The target is a bacterial DUF4375 domain-containing protein, or possibly one domain of it: MAETGRLSPKTVVVLRLIADGQGYGQIVDGHPSITYLDIFAAAREALELNEAPSDYQQRLVAIKAEFPMAYEPWSAEDDEHLQAMHAAEDSMAEMVETFQRQPSAIRSRLSKLGLS

The starting design is a 94-residue minibinder: SDEDEFLKEAKKSIKLLKHILSELKKILKDSKNKEAKKAVKELEKLIKKMVKVAKKVEKEMELTGKDMTKLDKLSKKAKNKVLEIFELIEKMNQ

Modelled complex:
Amino acid sequence: MAETGRLSPKTVVVLRLIADGQGYGQIVDGHPSITYLDIFAAAREALELNEAPSDYQQRLVAIKAEFPMAYEPWSAEDDEHLQAMHAAEDSMAEMVETFQRQPSAIRSRLSKLGLS
Amino acid sequence: SDEDEFLKEAKKSIKLLKHILSELKKILKDSKNKEAKKAVKELEKLIKKMVKVAKKVEKEMELTGKDMTKLDKLSKKAKNKVLEIFELIEKMNQ
Repeated sequence: MAETGRLSPKTVVVLRLIADGQGYGQIVDGHPSITYLDIFAAAREALELNEAPSDYQQRLVAIKAEFPMAYEPWSAEDDEHLQAMHAAEDSMAEMVETFQRQPSAIRSRLSKLGLS
Repeated sequence: SDEDEFLKEAKKSIKLLKHILSELKKILKDSKNKEAKKAVKELEKLIKKMVKVAKKVEKEMELTGKDMTKLDKLSKKAKNKVLEIFELIEKMNQ
């Protein structure tokens, strides 16, 4: 769920009711102070928090600054190189330097190739 | 990992959008507003495309920049469609 510190108090109440499994009609029927418009406003606030501007783009830029090949497709040549390094028992640090990708991406690729 | 975090956040967004879609379908079930019903169908298609990308990423165990861009674009389109539908429903009640 999005961060509650940016949400109005009524939005927090509505989102808790939704998380408890209530539908919009149930919320309105059971809470005289809450209208469909309040629920729509709560949904807007929740959607805006999940789509904070440029958050994913800034994450990608930051990650690529440290790991330039992050989120680039693995080539067959790189897969062969990774397999050779694994067979040679090269360290994760050496693999990171070679492929310029996060350790998690290298571990994930080794798993996909059946080597871990 | 950063890859797992992106996919988890995308799945949370998909879950929120699916919930909203389900509730909008209930609100509009007996409505005569063709524009709102069409927008709901369009929202559903966008969500299905998001799900397809997320499943592809899980199956291939590989998240690419193209996948991230596609999910971001689809998410923004789906959000805008939700807001459009909310406005249409609000006009119906004025």

The site has a largely nonpolar stretch around target Phe40, Ala43 and Leu47, and continues past Asn50 and Glu51 to Tyr56 and a loop bearing Tyr71. The binder meets it with helices 1 and 3 and the loop before helix 3. All structures and binding effects here are computed, not measured. Each design makes replacements in the reference, the best binder so far.

What happens on changing serine 1 to tyrosine and threonine 64 to methionine? Ser1 grazes target Ser104, and Thr64, in the loop, rests on target Pro73.

Predicted binding is much weaker. The model finds no reliable arrangement of the complex, so contacts cannot explain the loss or assign it to either replacement.

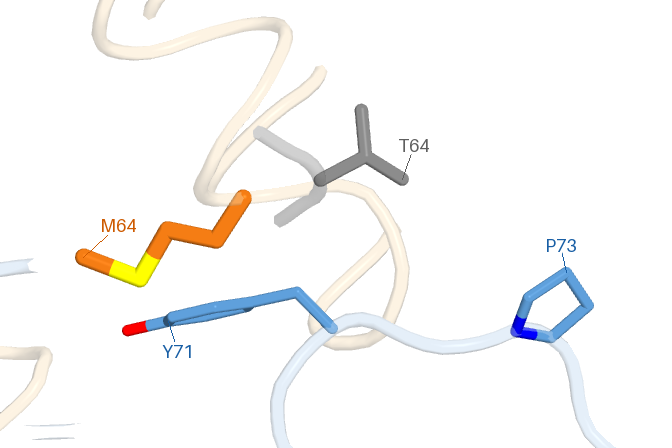
Threonine 64 to methionine beside target Tyr71 and Pro73, with the old side chain gray, the new one orange and target residues blue. Here and below, any dashes link polar atoms that lie close in one sampled model; only those that persist from model to model count as bonds in the text.

In helix 3, Met68 lies against target Tyr71, while Ser75 has no steady partner. What follows from methionine 68 to lysine with serine 75 to arginine?

Predicted affinity is about the same, and the reference stays. Lys68 touches target Tyr56 and Tyr71, its long carbon chain probably standing in for methionine. Arg75 forms a salt bridge with target Glu51, perhaps offset by the loss of another between binder Glu9 and target Arg59.

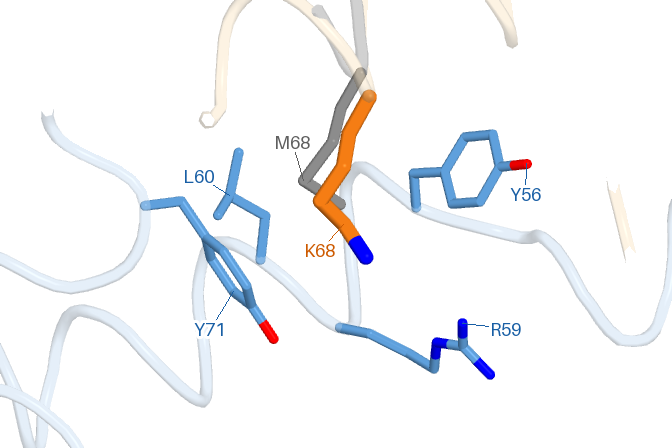
Methionine 68 to lysine, with target Tyr56, Arg59, Leu60 and Tyr71.

How does the binder fare with aspartate 2 to serine and lysine 79 to serine? Asp2, in helix 1, contacts target Ile63, and Lys79, in helix 3, contacts target Glu51.

It is predicted to bind about as well, and neither replacement is kept. Ser2 hydrogen-bonds to target Tyr71 and Ser79 to target Glu51, which may compensate for the lost packing.

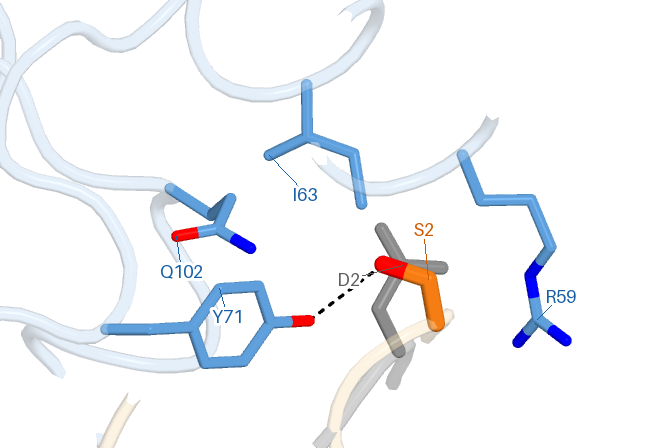
Aspartate 2 to serine, near target Arg59, Ile63 and Tyr71.

Glu23, in helix 1, lies on target Gly23 and Tyr24 and hydrogen-bonds to the latter's backbone, while loop residue Glu62 pairs with target Arg109. What of glutamate 23 to leucine with glutamate 62 to lysine?

This design is far less likely to bind, by the model, and has no dependable pose. Repulsion between Lys62 and target Arg109 is plausible, but leucine also cannot make Glu23's hydrogen bond.

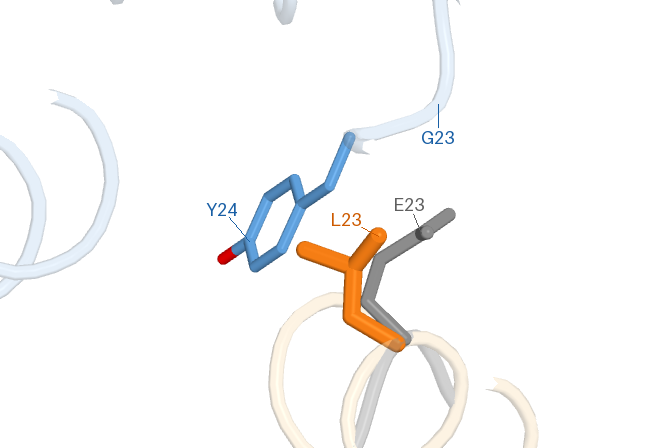
Glutamate 23 to leucine by target Gly23 and Tyr24, with the variant laid onto the earlier design's pose.

Lys12, in helix 1, has no lasting contact with the target. Does lysine 12 to serine matter?

Predicted affinity is higher, and this becomes the reference. Ser12 hydrogen-bonds to target Asn50, suggesting that a short polar side chain fits where a long one finds no partner. Contacts also change elsewhere, with binder Ser13 reaching target Pro53 and binder Asp2 reaching target Tyr71.

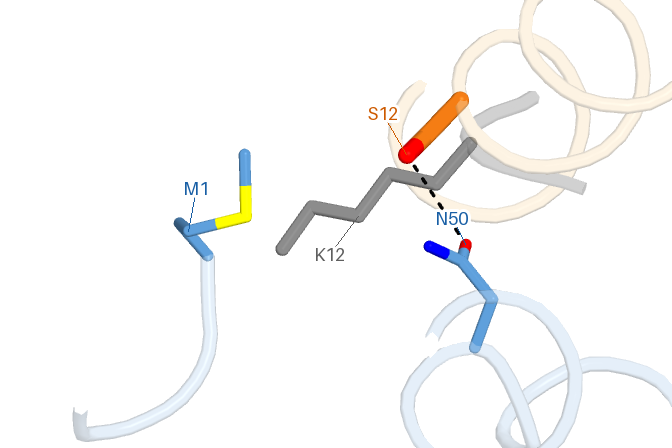
Lysine 12 to serine, with target Met1 and Asn50.

What is the effect of phenylalanine 6 to leucine with phenylalanine 86 to alanine? Phe6, in helix 1, meets target Tyr56, and Phe86, in helix 3, covers target Phe40, Ala43 and Arg44.

The design is predicted to bind much worse. Leu6 still reaches target Tyr56 and adds Arg59 and Tyr71, whereas Ala86 retains only Phe40. Lost nonpolar coverage at position 86 is the likelier cause, though it is not isolated.

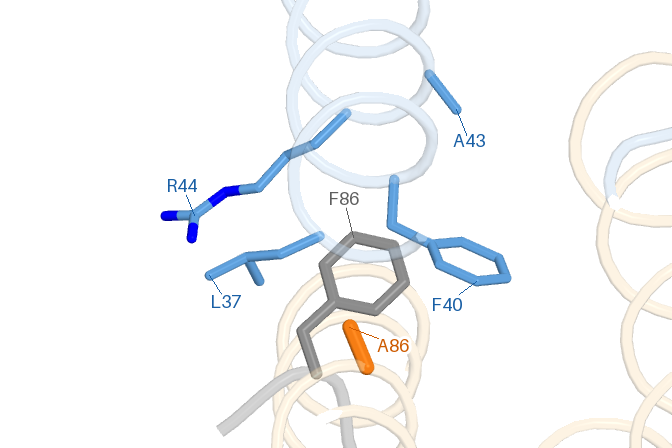
Phenylalanine 86 to alanine, facing target Leu37, Phe40, Ala43 and Arg44.

Ile20, in helix 1, sits on target Leu47. What if isoleucine 20 to glycine accompanies phenylalanine 86 to glutamine, replacing that same ring over target Phe40, Ala43 and Arg44?

Predicted binding is weaker. Gln86 keeps contact with target Phe40 and hydrogen-bonds to Arg44, but Gly20 leaves Leu47 and only brushes Tyr24. Both replacements remove nonpolar surface, and glycine may also loosen the helix.

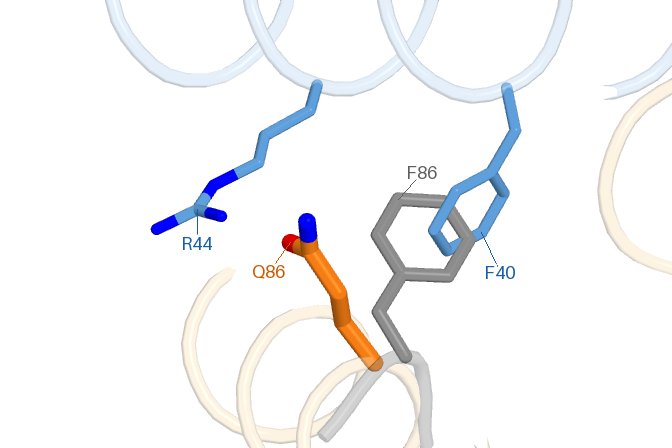
Phenylalanine 86 to glutamine by target Phe40 and Arg44, with the old binder laid onto the new pose.

How about glutamate 23 to methionine with leucine 63 to phenylalanine? Glu23 bonds to the backbone of target Tyr24, and Leu63, in the loop, leans on target Tyr71.

Predicted affinity hardly changes, so the reference stands. The binder shifts, with Met23 settling against target Tyr24, Ile39 and Phe40, and Phe63 scarcely reaching Tyr71. New nonpolar packing may make up for the missing hydrogen bond.

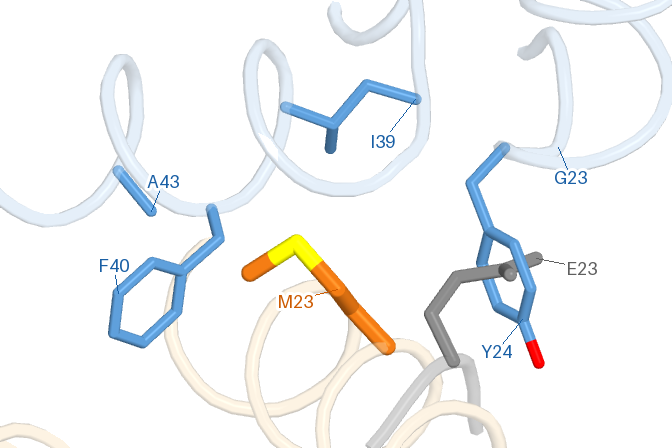
Glutamate 23 to methionine, among target Gly23, Tyr24, Ile39, Phe40 and Ala43.

In the current reference, Met68 nestles among target Tyr56, Leu60 and Tyr71. What does methionine 68 to asparagine do?

It makes the design far less likely to bind, by the model, and no trustworthy pose emerges. Given that lysine is tolerated in an earlier pair, this patch seems to need a long carbon chain, which asparagine lacks.

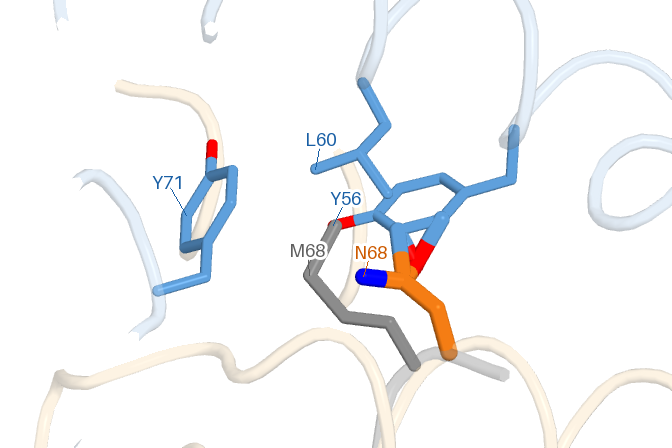
Methionine 68 to asparagine, with target Tyr56, Leu60 and Tyr71.

Glu9, in helix 1, touches target Ala52, hydrogen-bonds to Tyr56 and pairs with Arg59. Gly65, starting helix 3, shares a backbone hydrogen bond with target Tyr71. What comes of glutamate 9 to histidine with glycine 65 to glutamate?

Predicted binding is stronger, and both replacements enter the reference. His9 only skims target Asn50. Glu65 keeps the backbone bond, lies against target Leu60 and forms a salt bridge with Lys64. These gains may outweigh the nearby like charge of target Glu72, though either replacement could be responsible.

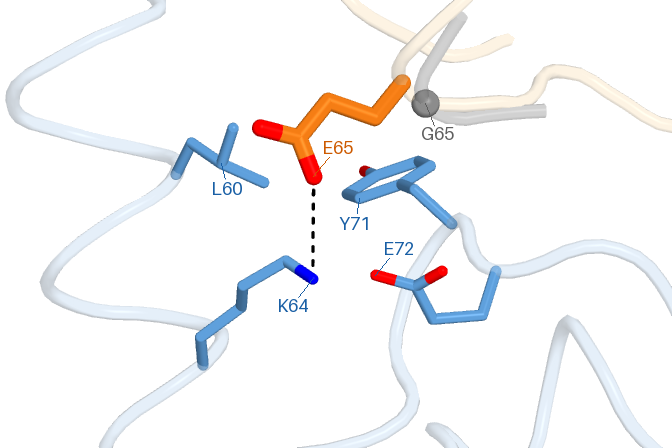
Glycine 65 to glutamate, among target Leu60, Lys64, Tyr71 and Glu72.

Near opposite ends of helix 1, Glu5 contacts target Arg59 and Ile27 contacts target Tyr36 and Phe40. How do glutamate 5 to tyrosine and isoleucine 27 to glutamine perform?

Predicted affinity is much lower. Tyr5 makes only glancing contact with target Tyr56, as does Gln27 with Tyr24 and Tyr36. A polar amide probably serves this aromatic patch poorly, although position 5 loses packing too.

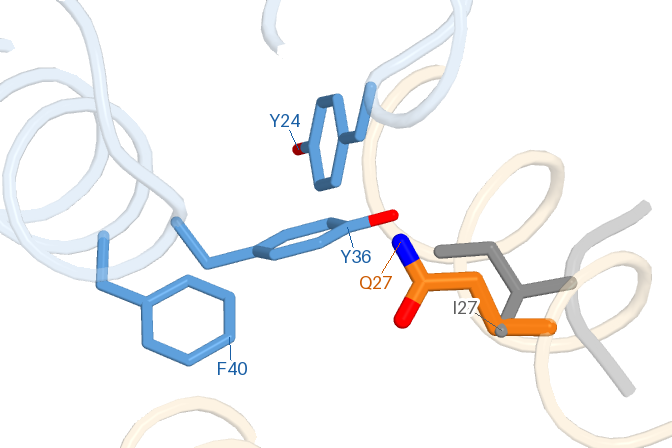
Isoleucine 27 to glutamine, beside target Tyr24, Tyr36 and Phe40.

Asp4, in helix 1, now touches and hydrogen-bonds to target Tyr71. What results from aspartate 4 to asparagine?

Predicted binding is essentially unchanged, and Asp4 stays. Asn4 has no steady partner, so the old contact seems dispensable, or is balanced by a new salt bridge between binder Glu5 and target Arg59.

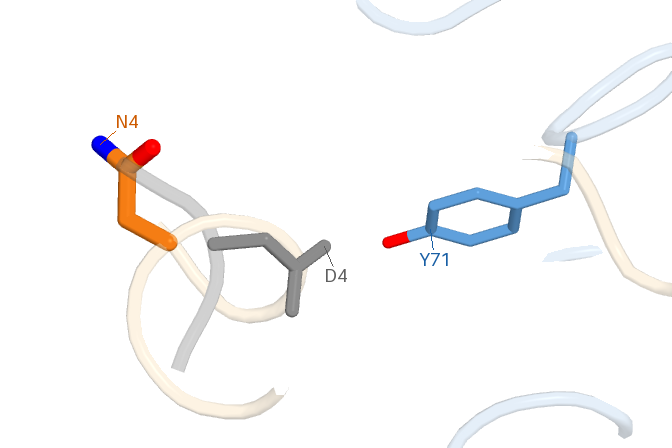
Aspartate 4 to asparagine, with target Tyr71.

And histidine 19 to asparagine, where the helix 1 histidine rests on target Ile18 and Tyr24?

The design is about as likely to bind, by the model, and is not adopted. Asn19 barely reaches those residues, suggesting that the ring's packing contributes little.

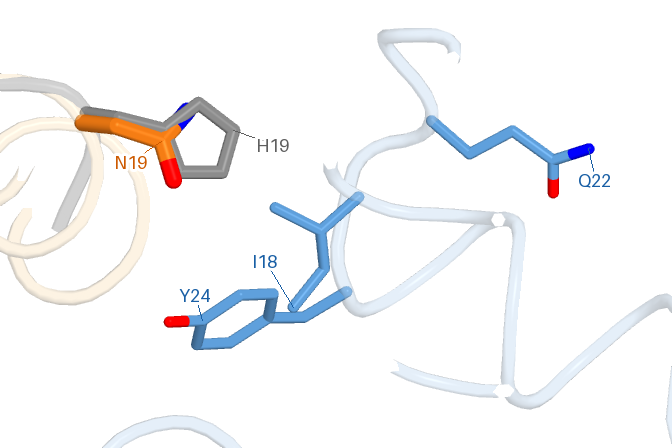
Histidine 19 to asparagine, near target Ile18, Gln22 and Tyr24.

Leu16, midway along helix 1, covers target Ala46 and Leu47, and the loop backbone at Met61 hydrogen-bonds to target Ser108. What follows from leucine 16 to aspartate with methionine 61 to arginine?

The binder is predicted to bind far worse. Asp16 makes no stable contact, while the Arg61 backbone bonds to target Lys112 instead. The likelier culprit is the carboxylate, which is costly to bury against a nonpolar surface.

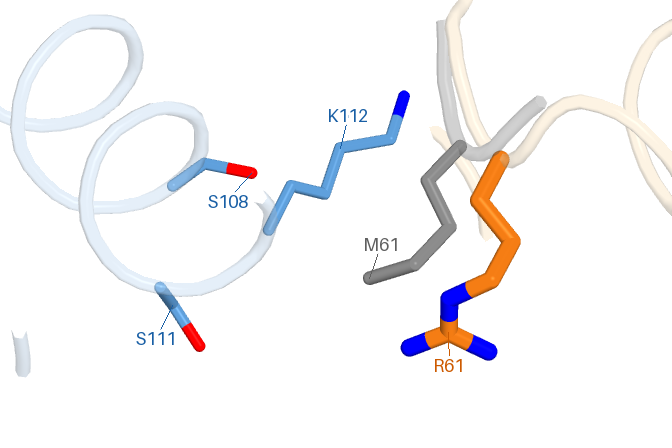
Methionine 61 to arginine, with target Ser108, Ser111 and Lys112.

What happens with aspartate 4 to glutamate and glutamate 23 to aspartate? Asp4 hydrogen-bonds to target Tyr71, and Glu23 to the backbone of target Tyr24.

Predicted affinity is far lower despite the conserved charges. Glu4 loses its partner, and Asp23 touches target Tyr24 without the hydrogen bond. Since Asn4 loses the same contact harmlessly, suspicion falls on Asp23, probably too short for glutamate's bond and too polar for methionine's packing.

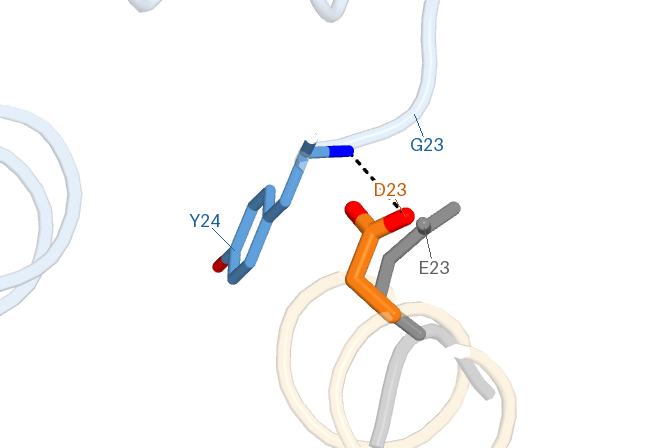
Glutamate 23 to aspartate, beside target Gly23 and Tyr24.

Ser12 now only brushes target Asn50, while Lys79 lies along target Leu47 and pairs with Glu51. How does serine 12 to leucine with lysine 79 to tyrosine turn out?

Predicted binding is much weaker. Leu12 still brushes target Asn50, and Tyr79 keeps Leu47 but loses the salt bridge. Serine at 79 is tolerated earlier, so lost charge alone is a doubtful explanation, and added bulk at either position may matter.

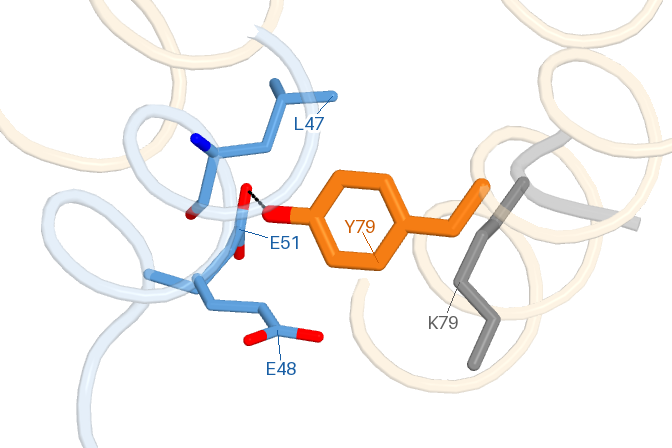
Lysine 79 to tyrosine, facing target Leu47, Glu48 and Glu51.

What of glutamate 62 to asparagine with phenylalanine 86 to isoleucine? Glu62 touches target Trp74 and pairs with Arg109, while Phe86 covers target Phe40 and Ala43.

By the model, this design is much less likely to bind. Asn62 keeps target Trp74 without the salt bridge, and Ile86 reaches only Phe40. Either loss could account for the result.

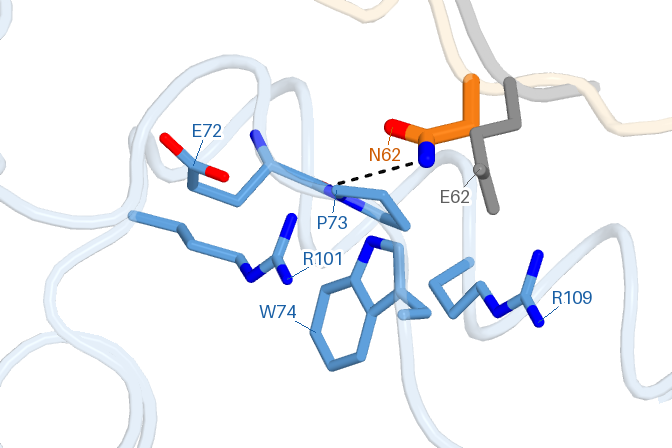
Glutamate 62 to asparagine, near target Pro73, Trp74 and Arg109.

Asp2 now just grazes target Ser104. Glu65 contacts target Leu60, Lys64 and the Tyr71 backbone, close to Glu72. What do aspartate 2 to phenylalanine and glutamate 65 to valine bring?

The design is predicted to bind better and becomes the reference. Phe2 settles among target Tyr56, Arg59, Leu60, Ile63 and Tyr71. Val65 preserves the backbone bond and presses on target Leu60 and Tyr71, shedding both the salt bridge and the like-charge encounter. Together they probably bury this nonpolar patch more fully.

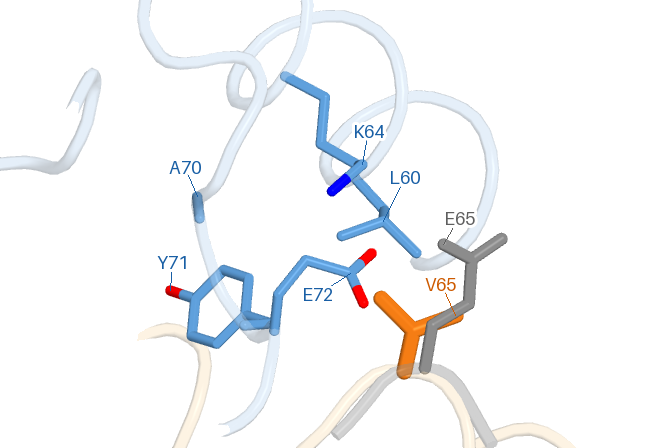
Glutamate 65 to valine, among target Leu60, Lys64, Ala70, Tyr71 and Glu72.

This last design is the best overall, carrying Phe2, His9, Ser12 and Val65, with much higher predicted affinity than the start and a confidently modelled interface: SFEDEFLKHAKSSIKLLKHILSELKKILKDSKNKEAKKAVKELEKLIKKMVKVAKKVEKEMELTVKDMTKLDKLSKKAKNKVLEIFELIEKMNQ

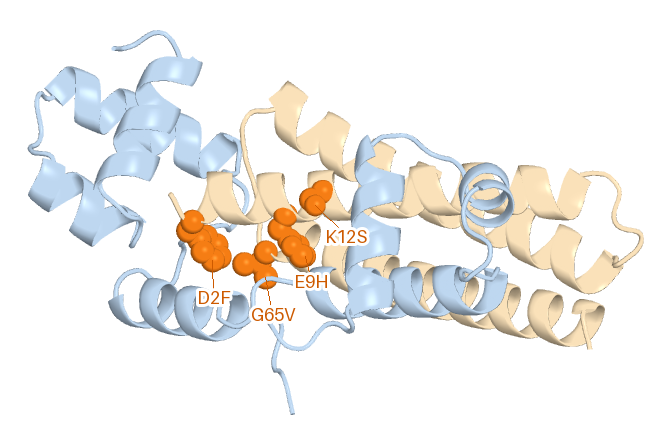
The final complex, with the target pale blue, the binder pale orange and side chains that differ from the start as orange spheres.

The predictions favor a binder that covers two nonpolar patches. Around target Tyr56, Leu60 and Tyr71, they favor an aromatic ring at binder position 2 together with valine at 65, its backbone bond intact, and a long carbon chain at 68. Along target Tyr36, Phe40, Ala43 and Leu47, they favor aliphatic side chains at binder positions 16, 20 and 27 and phenylalanine at 86, although that evidence comes from paired replacements.

Among polar contacts, they favor a small hydrogen-bonding residue at binder position 12 near target Asn50, glutamate at 62 opposite target Arg109, and a side chain with the reach of glutamate or methionine at 23. They argue against short or polar substitutes for the nonpolar anchors and, less certainly, against shortening position 23, removing the negative charge at 62, or placing bulky nonpolar groups at 12 and 79.